The target is acylphosphatase: MVCHYLVKGRVQGVGFRWFVHREASAIGLHGWVRNTDDGEVEVVAAGEAEDLAELKEALRKGSRGSRVDAVVEHELVESEGEGLGPFQIEGAW

The starting nanobody, numbered sequentially along its chain: EVQLVESGGGLVQAGGSLRLFCAASGFTFAFDIMAWLRQAPGKRREWVAMIYYDGFPSYADSVKDRFTISRDNAKNTVSLQMNSLKPEDTAIYFCAALLINLDGGDIEEKHWGQGTQVTVSS

In silico complex, binder last:
């Protein structure tokens, strides 16, 4: 199962991508997280439905300094999950 | 002033091992994340390994199972054990640390070392 998430709120510059990377990696999900130009955080994750549900709850909670206003979820087709490796964090360093 | 100082680099034959160390000074609290990055000649700097405050590590695919990152939060140090070294591992290795400053600013504060050379000969 592959899902796309768009996280809205005060979610950039507050360690949110690191929080997502840590949570998704601990769960064992494949995919990635990045900051968008619009001040949001974008996540693509592939794994079992239960694991993705766990990630979604973590996204809604957010990192310590963040304020999550919305998590917009869309299920992707399985082919869009092909080639995803172990969970990655873009633009971190 | 925060400073990161790397050590342990050098020349080693392929198949060999090295252990890199990085110590922070000018800061008394543990960093939220510590990491090693590397830059090979003519290439972009790439992350190699990172480790969270609680000890959870993450590795680049190219070094997984050969490199081990560890940290000592009391000493504000991070190390990288590098085994089964290949000529492709030749690079300047940089220590990095991240402090997520939530006090009024909510700012990701990054610190970099000056780098240590690792050369792997065949």
């Amino acid at each position: 199962m592959v899902c796309h998430y768009l996280v809205k709120g005060r979610v950039q510059g507050v360690g949110f991508r690191w929080f997502v990377h840590r949570e998704a990696s601990a769960i064992g999900l494949h995919g990635w997280v990045r900051n968008t130009d619009d001040g949001e955080v974008e996540v693509v994750a592939a794994g079992e439905a239960e694991d993705l549900a766990e990630l979604k709850e973590a996204l809604r909670k957010g990192s310590r300094g963040s304020r999550v206003d919305a998590v917009v979820e869309h299920e992707l087709v399985e082919s869009e999950g092909e080639g995803l490796g172990p969970f990655q964090i873009e633009g971190a360093w | 002033e925060v400073q990161l100082v790397e050590s342990g680099g050098g020349l080693v034959q392929a198949g060999g091992s090295l252990r890199l160390f990085c110590a922070a000074s000018g800061f008394t609290f543990a960093f939220d994340i510590m990491a090693w990055l590397r830059q090979a000649p003519g290439k972009r700097r790439e992350w190699v390994a990172m480790i969270y405050y609680d000890g959870f590590p993450s590795y680049a695919d190219s070094v997984k199972d050969r490199f081990t990152i560890s940290r000592d939060n009391a000493k504000n140090t991070v190390s990288l054990q590098m085994n089964s070294l290949k000529p492709e591992d030749t690079a300047i290795y940089f220590c990095a640390a991240l402090l997520i400053n939530l006090d009024g600013g909510d700012i990701e504060e990054k610190h970099w070392g000056q780098g240590t050379q690792v050369t792997v000969s065949s």

Every structure and outcome here is a computed prediction, with no experimental confirmation.

## Step 1: M50L and Y52N

Q: Do M50L and Y52N together raise predicted binding?

A: They don't; they lower it, and the starting design remains the baseline. In the binder's CDR2, Met50 and Tyr52 lie against the target's helical Trp18 and His21. Tyr52 also touches target Arg22 and hydrogen-bonds to His21 and the Trp18 backbone. The variant cannot be placed reliably, but asparagine is plausibly too short to replace the ring.

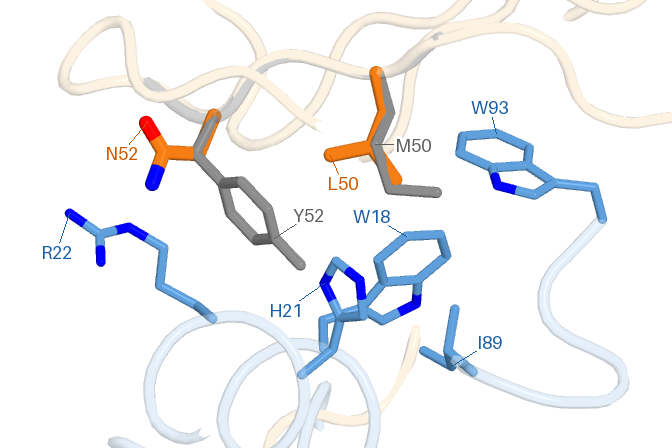
M50L and Y52N on the earlier pose near target Trp18, His21 and Arg22, with old side chains gray, new ones orange and target residues blue. Each close-up shows one of several predicted models, with close polar atoms joined by dashes; the text counts only contacts that most of the models share.

## Step 2: Y52Q, D54E and E108Y

Q: With Y52Q, D54E and E108Y, does predicted binding match, exceed or fall short of the baseline?

A: It falls short, so the swaps are dropped. Besides removing the binder's Tyr52 ring, they alter its salt bridges, from Asp54 to target Arg22 and from Glu108 in CDR3 to target Arg17. No dependable pose emerges, and any of the swaps could be responsible.

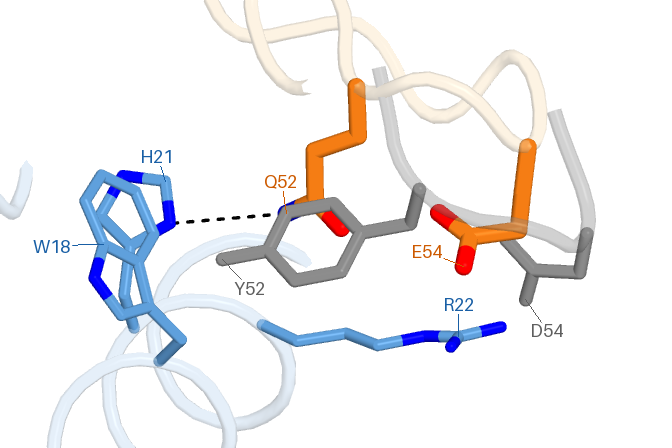
Y52Q and D54E beside target Trp18, His21 and Arg22.

## Step 3: F29D and L102P

Q: What do F29D and L102P do to predicted affinity?

A: They leave it about the same and are not kept. Binder position 29, in CDR1, has no lasting target contact either way. Proline at binder position 102 gives up leucine's contact with target Arg64. New contacts elsewhere, including a salt bridge from binder Asp106 to target Arg17, may compensate.

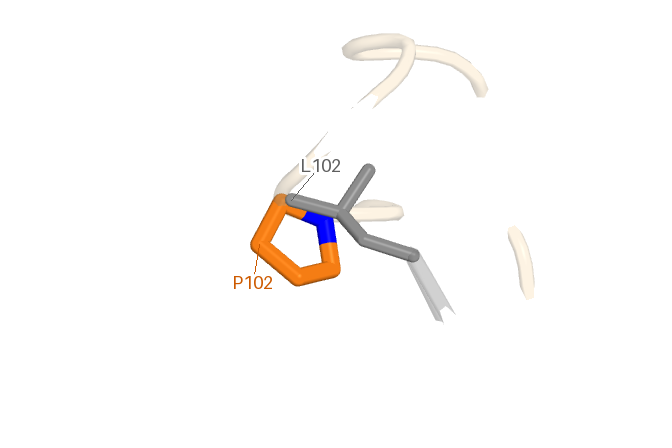
L102P, with the old binder laid onto the new pose and no target residue near enough to draw.

## Step 4: D32K, F56V and D106N

Q: Compared with the baseline, do D32K, F56V and D106N improve modelled binding?

A: No, it declines, and the baseline stands. Beforehand, binder Phe56 in CDR2 covers the target's helical Arg22, Ser25 and Ala26, binder Asp106 touches target Val14, and binder Asp32 has no regular partner. Losing the broad aromatic face is a plausible cause, although the variant's pose is uncertain and F56V is not tested alone.

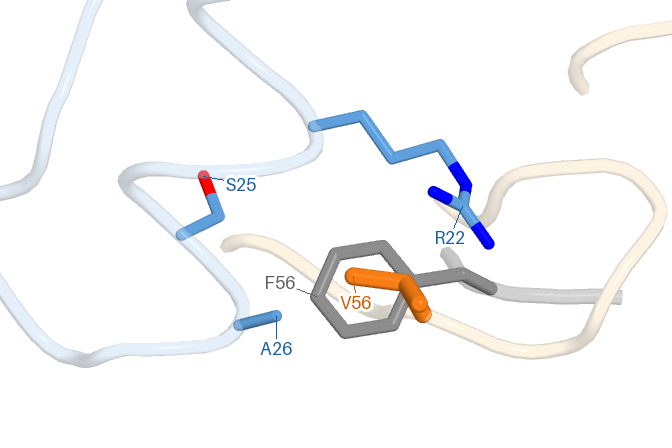
F56V beside target Arg22, Ser25 and Ala26.

## Step 5: D32E

Q: Does D32E improve or worsen predicted binding?

A: Neither; it looks neutral and is not adopted. The binder's CDR1 side chain lengthens, keeps its charge and still makes no stable target contact. Hydrogen bonds appear from binder Ser58 to target His21 and from the binder's Gly105 backbone to target Arg10, without evident benefit.

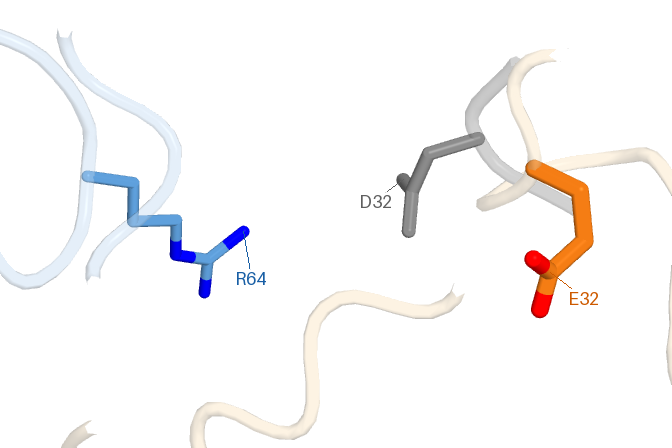
D32E shown with target Arg64.

## Step 6: L102E, E109Y and K110Y

Q: Do L102E, E109Y and K110Y raise computed binding?

A: They don't; it stays flat, and the baseline is unchanged. In CDR3, binder Tyr110 trades lysine's hydrogen bond to the target's Ala92 backbone for packing against target Trp18 and Trp93. Binder position 102 loses target Arg64, while position 109 remains unengaged. Gains and losses may cancel.

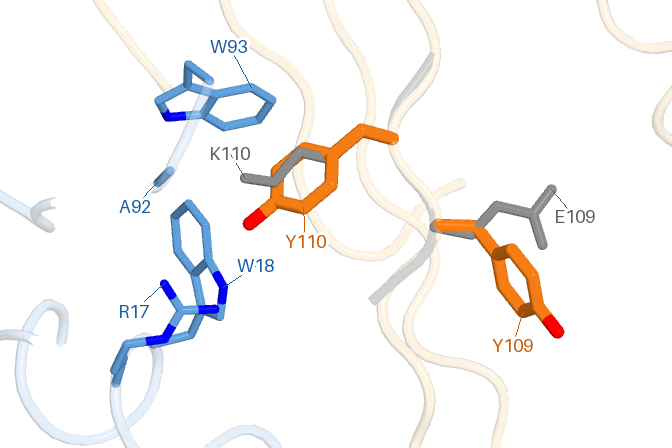
K110Y and E109Y near target Trp18, Ala92 and Trp93, with the old binder laid onto the new pose.

## Step 7: D106G

Q: Does the D106G variant retain, exceed or fall short of the baseline's predicted binding?

A: It exceeds it and becomes the baseline. Binder Asp106 rests on target Val14, whereas glycine only grazes that loop and target Gly65. The binder's Gly105 backbone now hydrogen-bonds to target Arg10. Binder Glu108 loses its salt bridge to target Arg17, but meets Val14 and forms a backbone-to-backbone hydrogen bond with target Gly13. Glycine's flexibility may help this version of CDR3 settle against the loop.

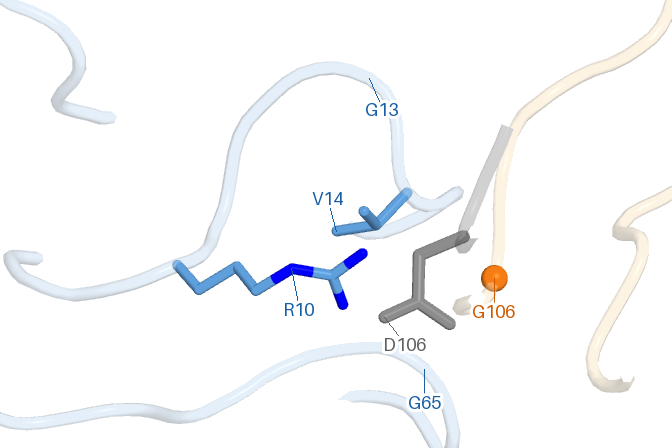
D106G among target Arg10, Gly13, Val14 and Gly65.

## Step 8: I33V, L102E and K110Y

Q: What do I33V, L102E and K110Y do to expected affinity?

A: They raise it, and all are carried forward. Binder Tyr110 gives up lysine's bond to target Ala92, lies against target Trp18 and Trp93, and hydrogen-bonds to Trp18. Binder Val33 touches the same tryptophans, as isoleucine does, while Glu102 only brushes target Arg64. Aromatic packing is an appealing explanation, but no swap is isolated, and L102E and K110Y also belong to the neutral combination in step 6.

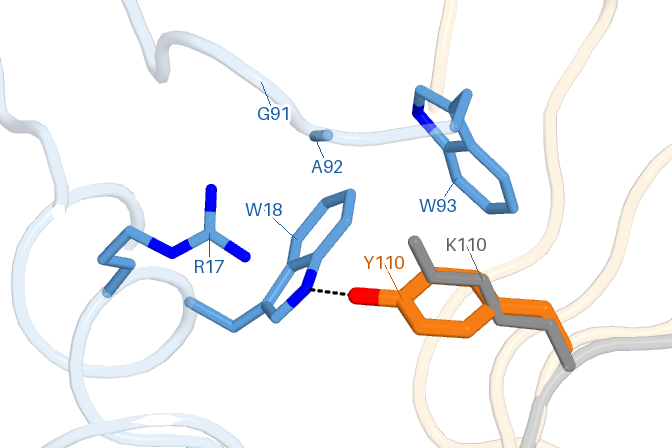
K110Y beside target Trp18, Ala92 and Trp93.

## Step 9: G106D

Q: Against the baseline, does the G106D version show improved predicted binding?

A: No, it is on a par, and glycine stays. The restored binder Asp106 forms a salt bridge with target Arg64 and a hydrogen bond to the target's Gly65 backbone. These may offset the lost flexibility, which suggests that glycine's earlier advantage depends on the surrounding sequence.

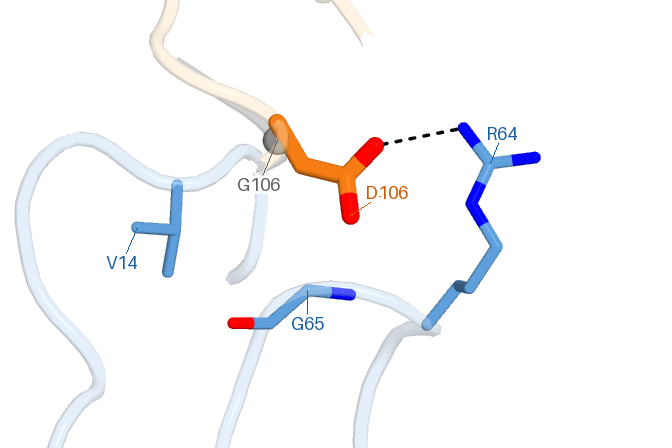
G106D near target Val14, Arg64 and Gly65.

## Step 10: A35Y, Y52Q and A97M

Q: Do A35Y, Y52Q and A97M improve or worsen modelled binding?

A: They worsen it greatly and are discarded. In the baseline, binder Ala35 sits against target Trp93 and binder Ala97 just reaches it, so larger residues may crowd the tryptophan. The binder also loses its Tyr52 ring from the target helix. With no trustworthy pose, neither explanation can be confirmed.

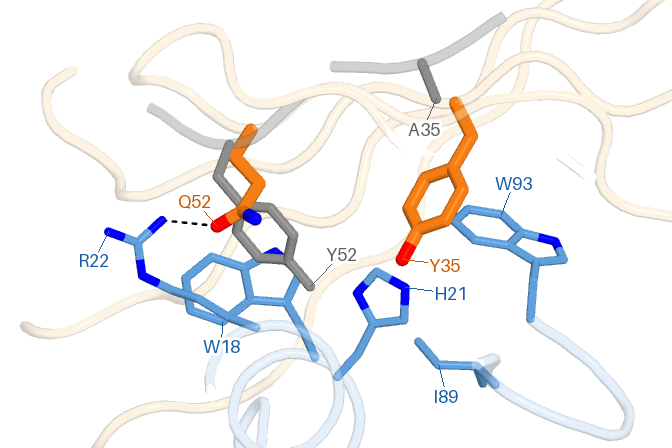
Y52Q and A35Y with target Trp18, His21, Arg22 and Trp93.

## Step 11: L99Y and I107R

Q: Do L99Y and I107R raise predicted binding?

A: They do, and both join the baseline. In the binder's CDR3, position 99 has no persistent target contact before or after. Binder Ile107 skims target Gly13 and Val14, and arginine skims only Gly13. These contacts do not explain the gain.

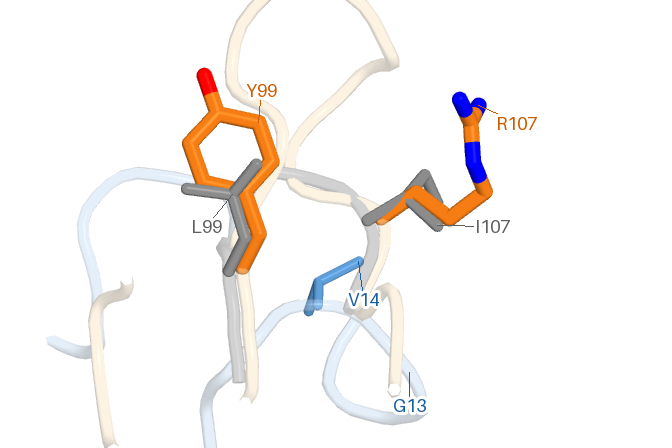
I107R and L99Y with target Gly13 and Val14.

## Step 12: E108H

Q: Does the E108H variant keep, exceed or fall short of the baseline's computed binding?

A: It falls far short, so glutamate stays. In the current baseline, binder Glu108 lies along the target's Gly13–Gly15 loop, hydrogen-bonds to its backbone and again forms a salt bridge with target Arg17. Histidine lacks the negative charge and has a different shape, so it probably cannot sustain this network. The variant has no reliable pose.

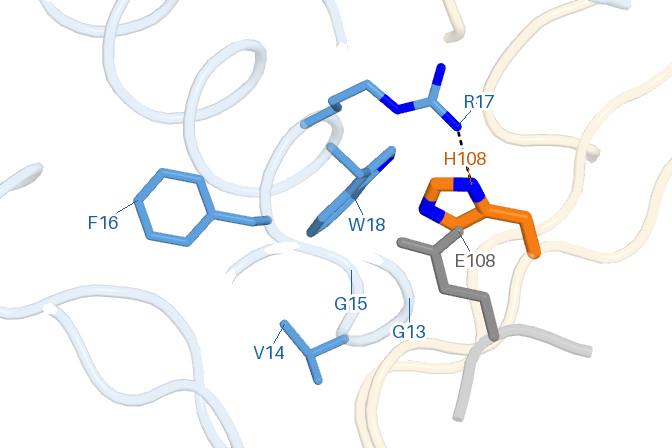
E108H beside the target stretch from Gly13 to Trp18.

## Step 13: I100V

Q: What does I100V do to predicted affinity?

A: It leaves it essentially alone, and isoleucine is retained. Either side chain at this binder CDR3 position rests on target Gly15, so isoleucine's extra carbon seems to add little.

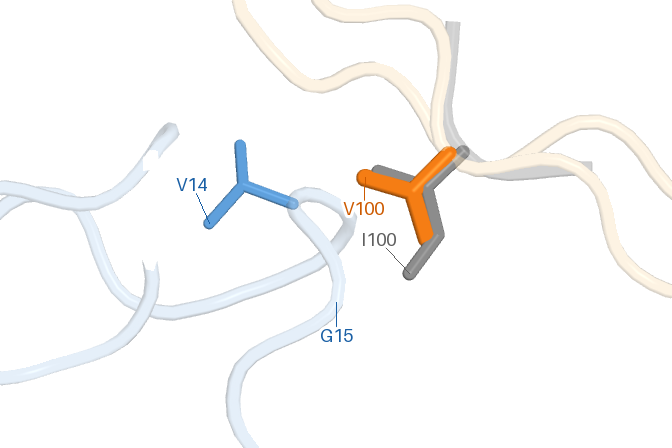
I100V next to target Val14 and Gly15.

## Step 14: Y110M

Q: Relative to the baseline, does Y110M improve expected binding?

A: No, it declines, and tyrosine stays. Binder Met110 still touches target Trp93 but loses tyrosine's packing and hydrogen bond with target Trp18. Around Trp93, binder Leu98 drops out of contact as binder Trp47 and Met50 come in. This single swap suggests that a hydrophobic chain cannot replace a ring bearing a hydroxyl here.

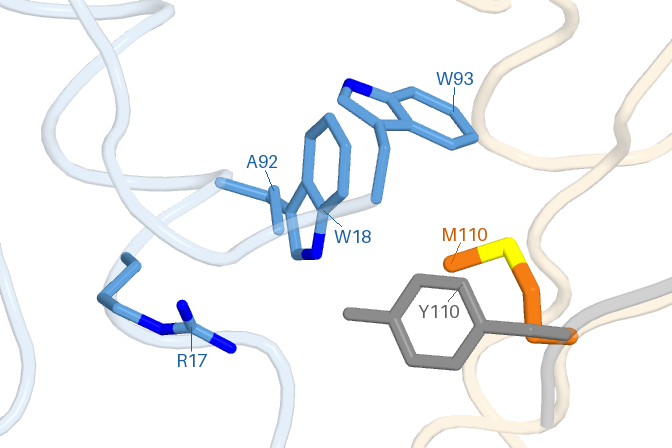
Y110M with target Arg17, Trp18, Ala92 and Trp93.

## Step 15: E102W

Q: Does E102W strengthen or weaken predicted binding?

A: It weakens it and is dropped. By now, binder Glu102 both lies against target Arg64 and forms a salt bridge with it. Tryptophan keeps the packing without the charge pairing, and binder Ile100 loses touch with target Gly15. Either loss may contribute.

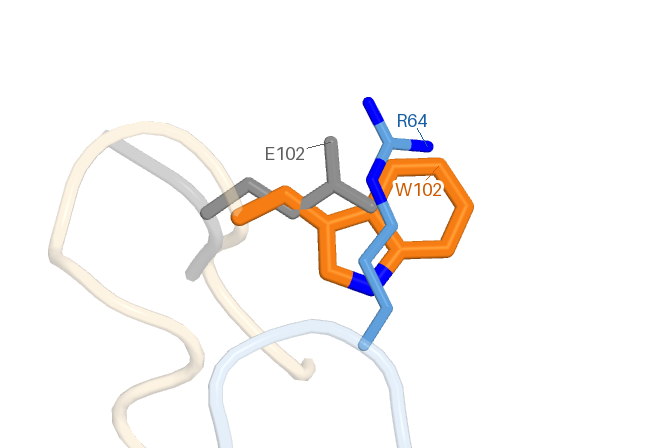
E102W beside target Arg64.

## Step 16: M50L, R107Q and Y110W

Q: Do M50L, R107Q and Y110W raise modelled binding?

A: They don't; they lower it sharply, and the baseline holds. Binder Trp110 touches target Trp18 and Trp93 but lacks tyrosine's hydrogen bond. Binder Leu50 keeps methionine's contacts, and Gln107 grazes target Gly13 as arginine does. Trp93 gains binder Leu50 and Trp47 as neighbours while losing Val33, Ala96 and Leu98. The bulkier ring may displace it, although the other swaps could contribute.

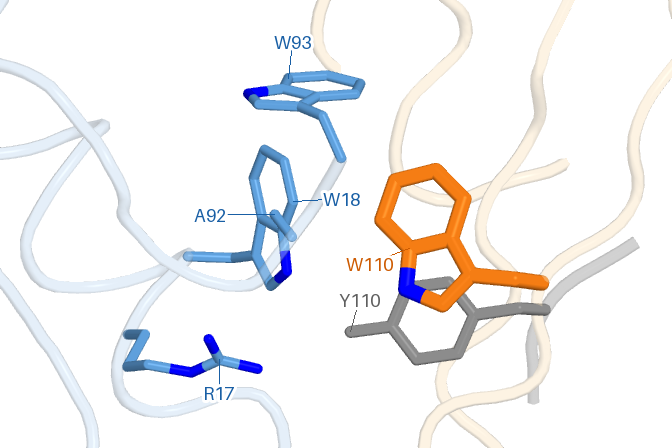
Y110W near target Arg17, Trp18, Ala92 and Trp93.

## Step 17: R107E, E109F and Y110K

Q: With R107E, E109F and Y110K, does predicted binding match, exceed or fall short of the baseline?

A: It falls far short, and none is kept. The pose shifts: binder Glu107 bonds with target Gly13, Arg17 and Asn35, and binder Phe109 meets target Trp18, Ala92 and Trp93. Binder Lys110 disengages, however, and binder Val33, Ala35 and Ala96 lose Trp93. The new contacts apparently cannot make up for that disrupted packing.

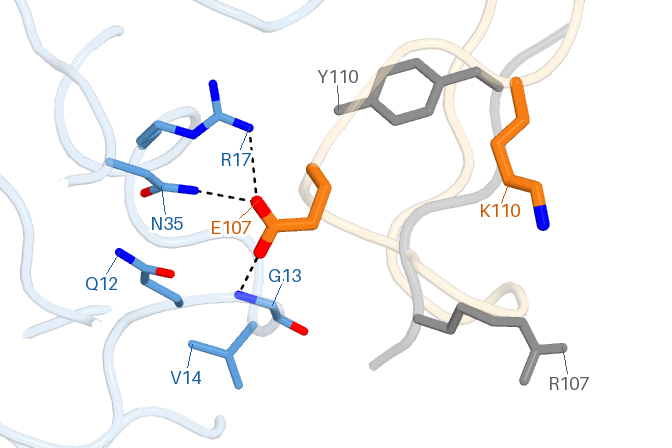
R107E and Y110K with target Gly13, Arg17 and Asn35, the old binder laid onto the new pose.

## Step 18: D32N, G106D and Y110H

Q: What do D32N, G106D and Y110H do to computed affinity?

A: They reduce it greatly and are discarded. Binder His110 touches target Trp18 but loses the hydrogen bond to it and the contact with target Trp93. Binder Asn32 remains unengaged, and Asp106 meets target Gly65. Since G106D alone is neutral in step 9, the smaller ring is a likely suspect, though it is not isolated.

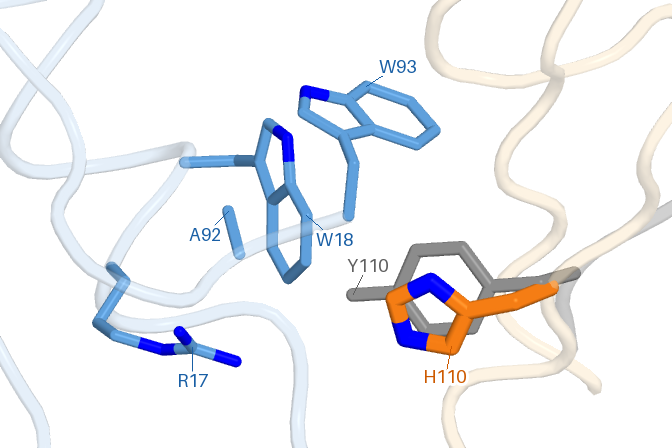
Y110H beside target Arg17, Trp18, Ala92 and Trp93.

## The resulting design

The best design comes from step 11 and is predicted to bind far better than the start. It carries I33V, L99Y, L102E, D106G, I107R and K110Y.

Its sequence is: EVQLVESGGGLVQAGGSLRLFCAASGFTFAFDVMAWLRQAPGKRREWVAMIYYDGFPSYADSVKDRFTISRDNAKNTVSLQMNSLKPEDTAIYFCAALYINEDGGGREEYHWGQGTQVTVSS

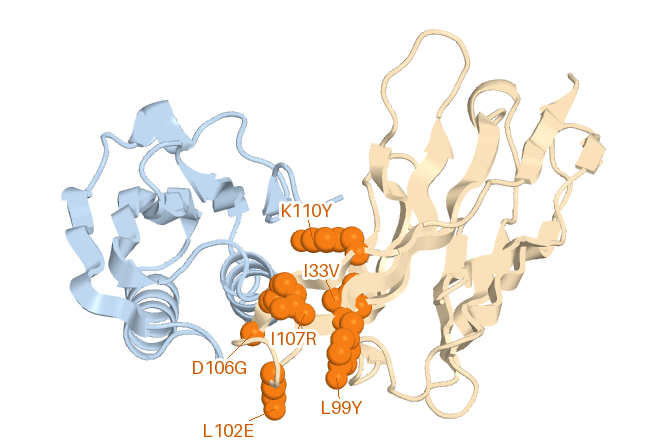
The final complex, with the target pale blue, the binder pale orange and side chains that differ from the start as orange spheres.

## What this target wants

The predictions favor a fitted hydrophobic surface around target Trp18 and Trp93. Binder Val33, Leu98 and Tyr110 touch both, while binder Ala35, Leu37, Ala96 and Trp112 surround Trp93. Tyrosine is the best residue tried at binder position 110, probably because it combines packing with a hydrogen bond.

They also favor acidic side chains facing the target's arginines. Single swaps support binder Glu108, which pairs with target Arg17 and follows the Gly13–Gly15 loop, and binder Glu102, which pairs with target Arg64. Binder Asp54 pairs with target Arg22, and binder Met50, Tyr52 and Phe56 cover the target helix with broad side chains, although the evidence for these comes only from combined swaps.

Binder position 32 tolerates glutamate, position 100 tolerates valine, and position 106 accepts glycine or, in a suitable background, aspartate. The predictions argue against removing the charge at binder positions 102 and 108 or replacing Tyr110. More tentatively, they discourage shrinking the CDR2 aromatics or adding bulk around target Trp93.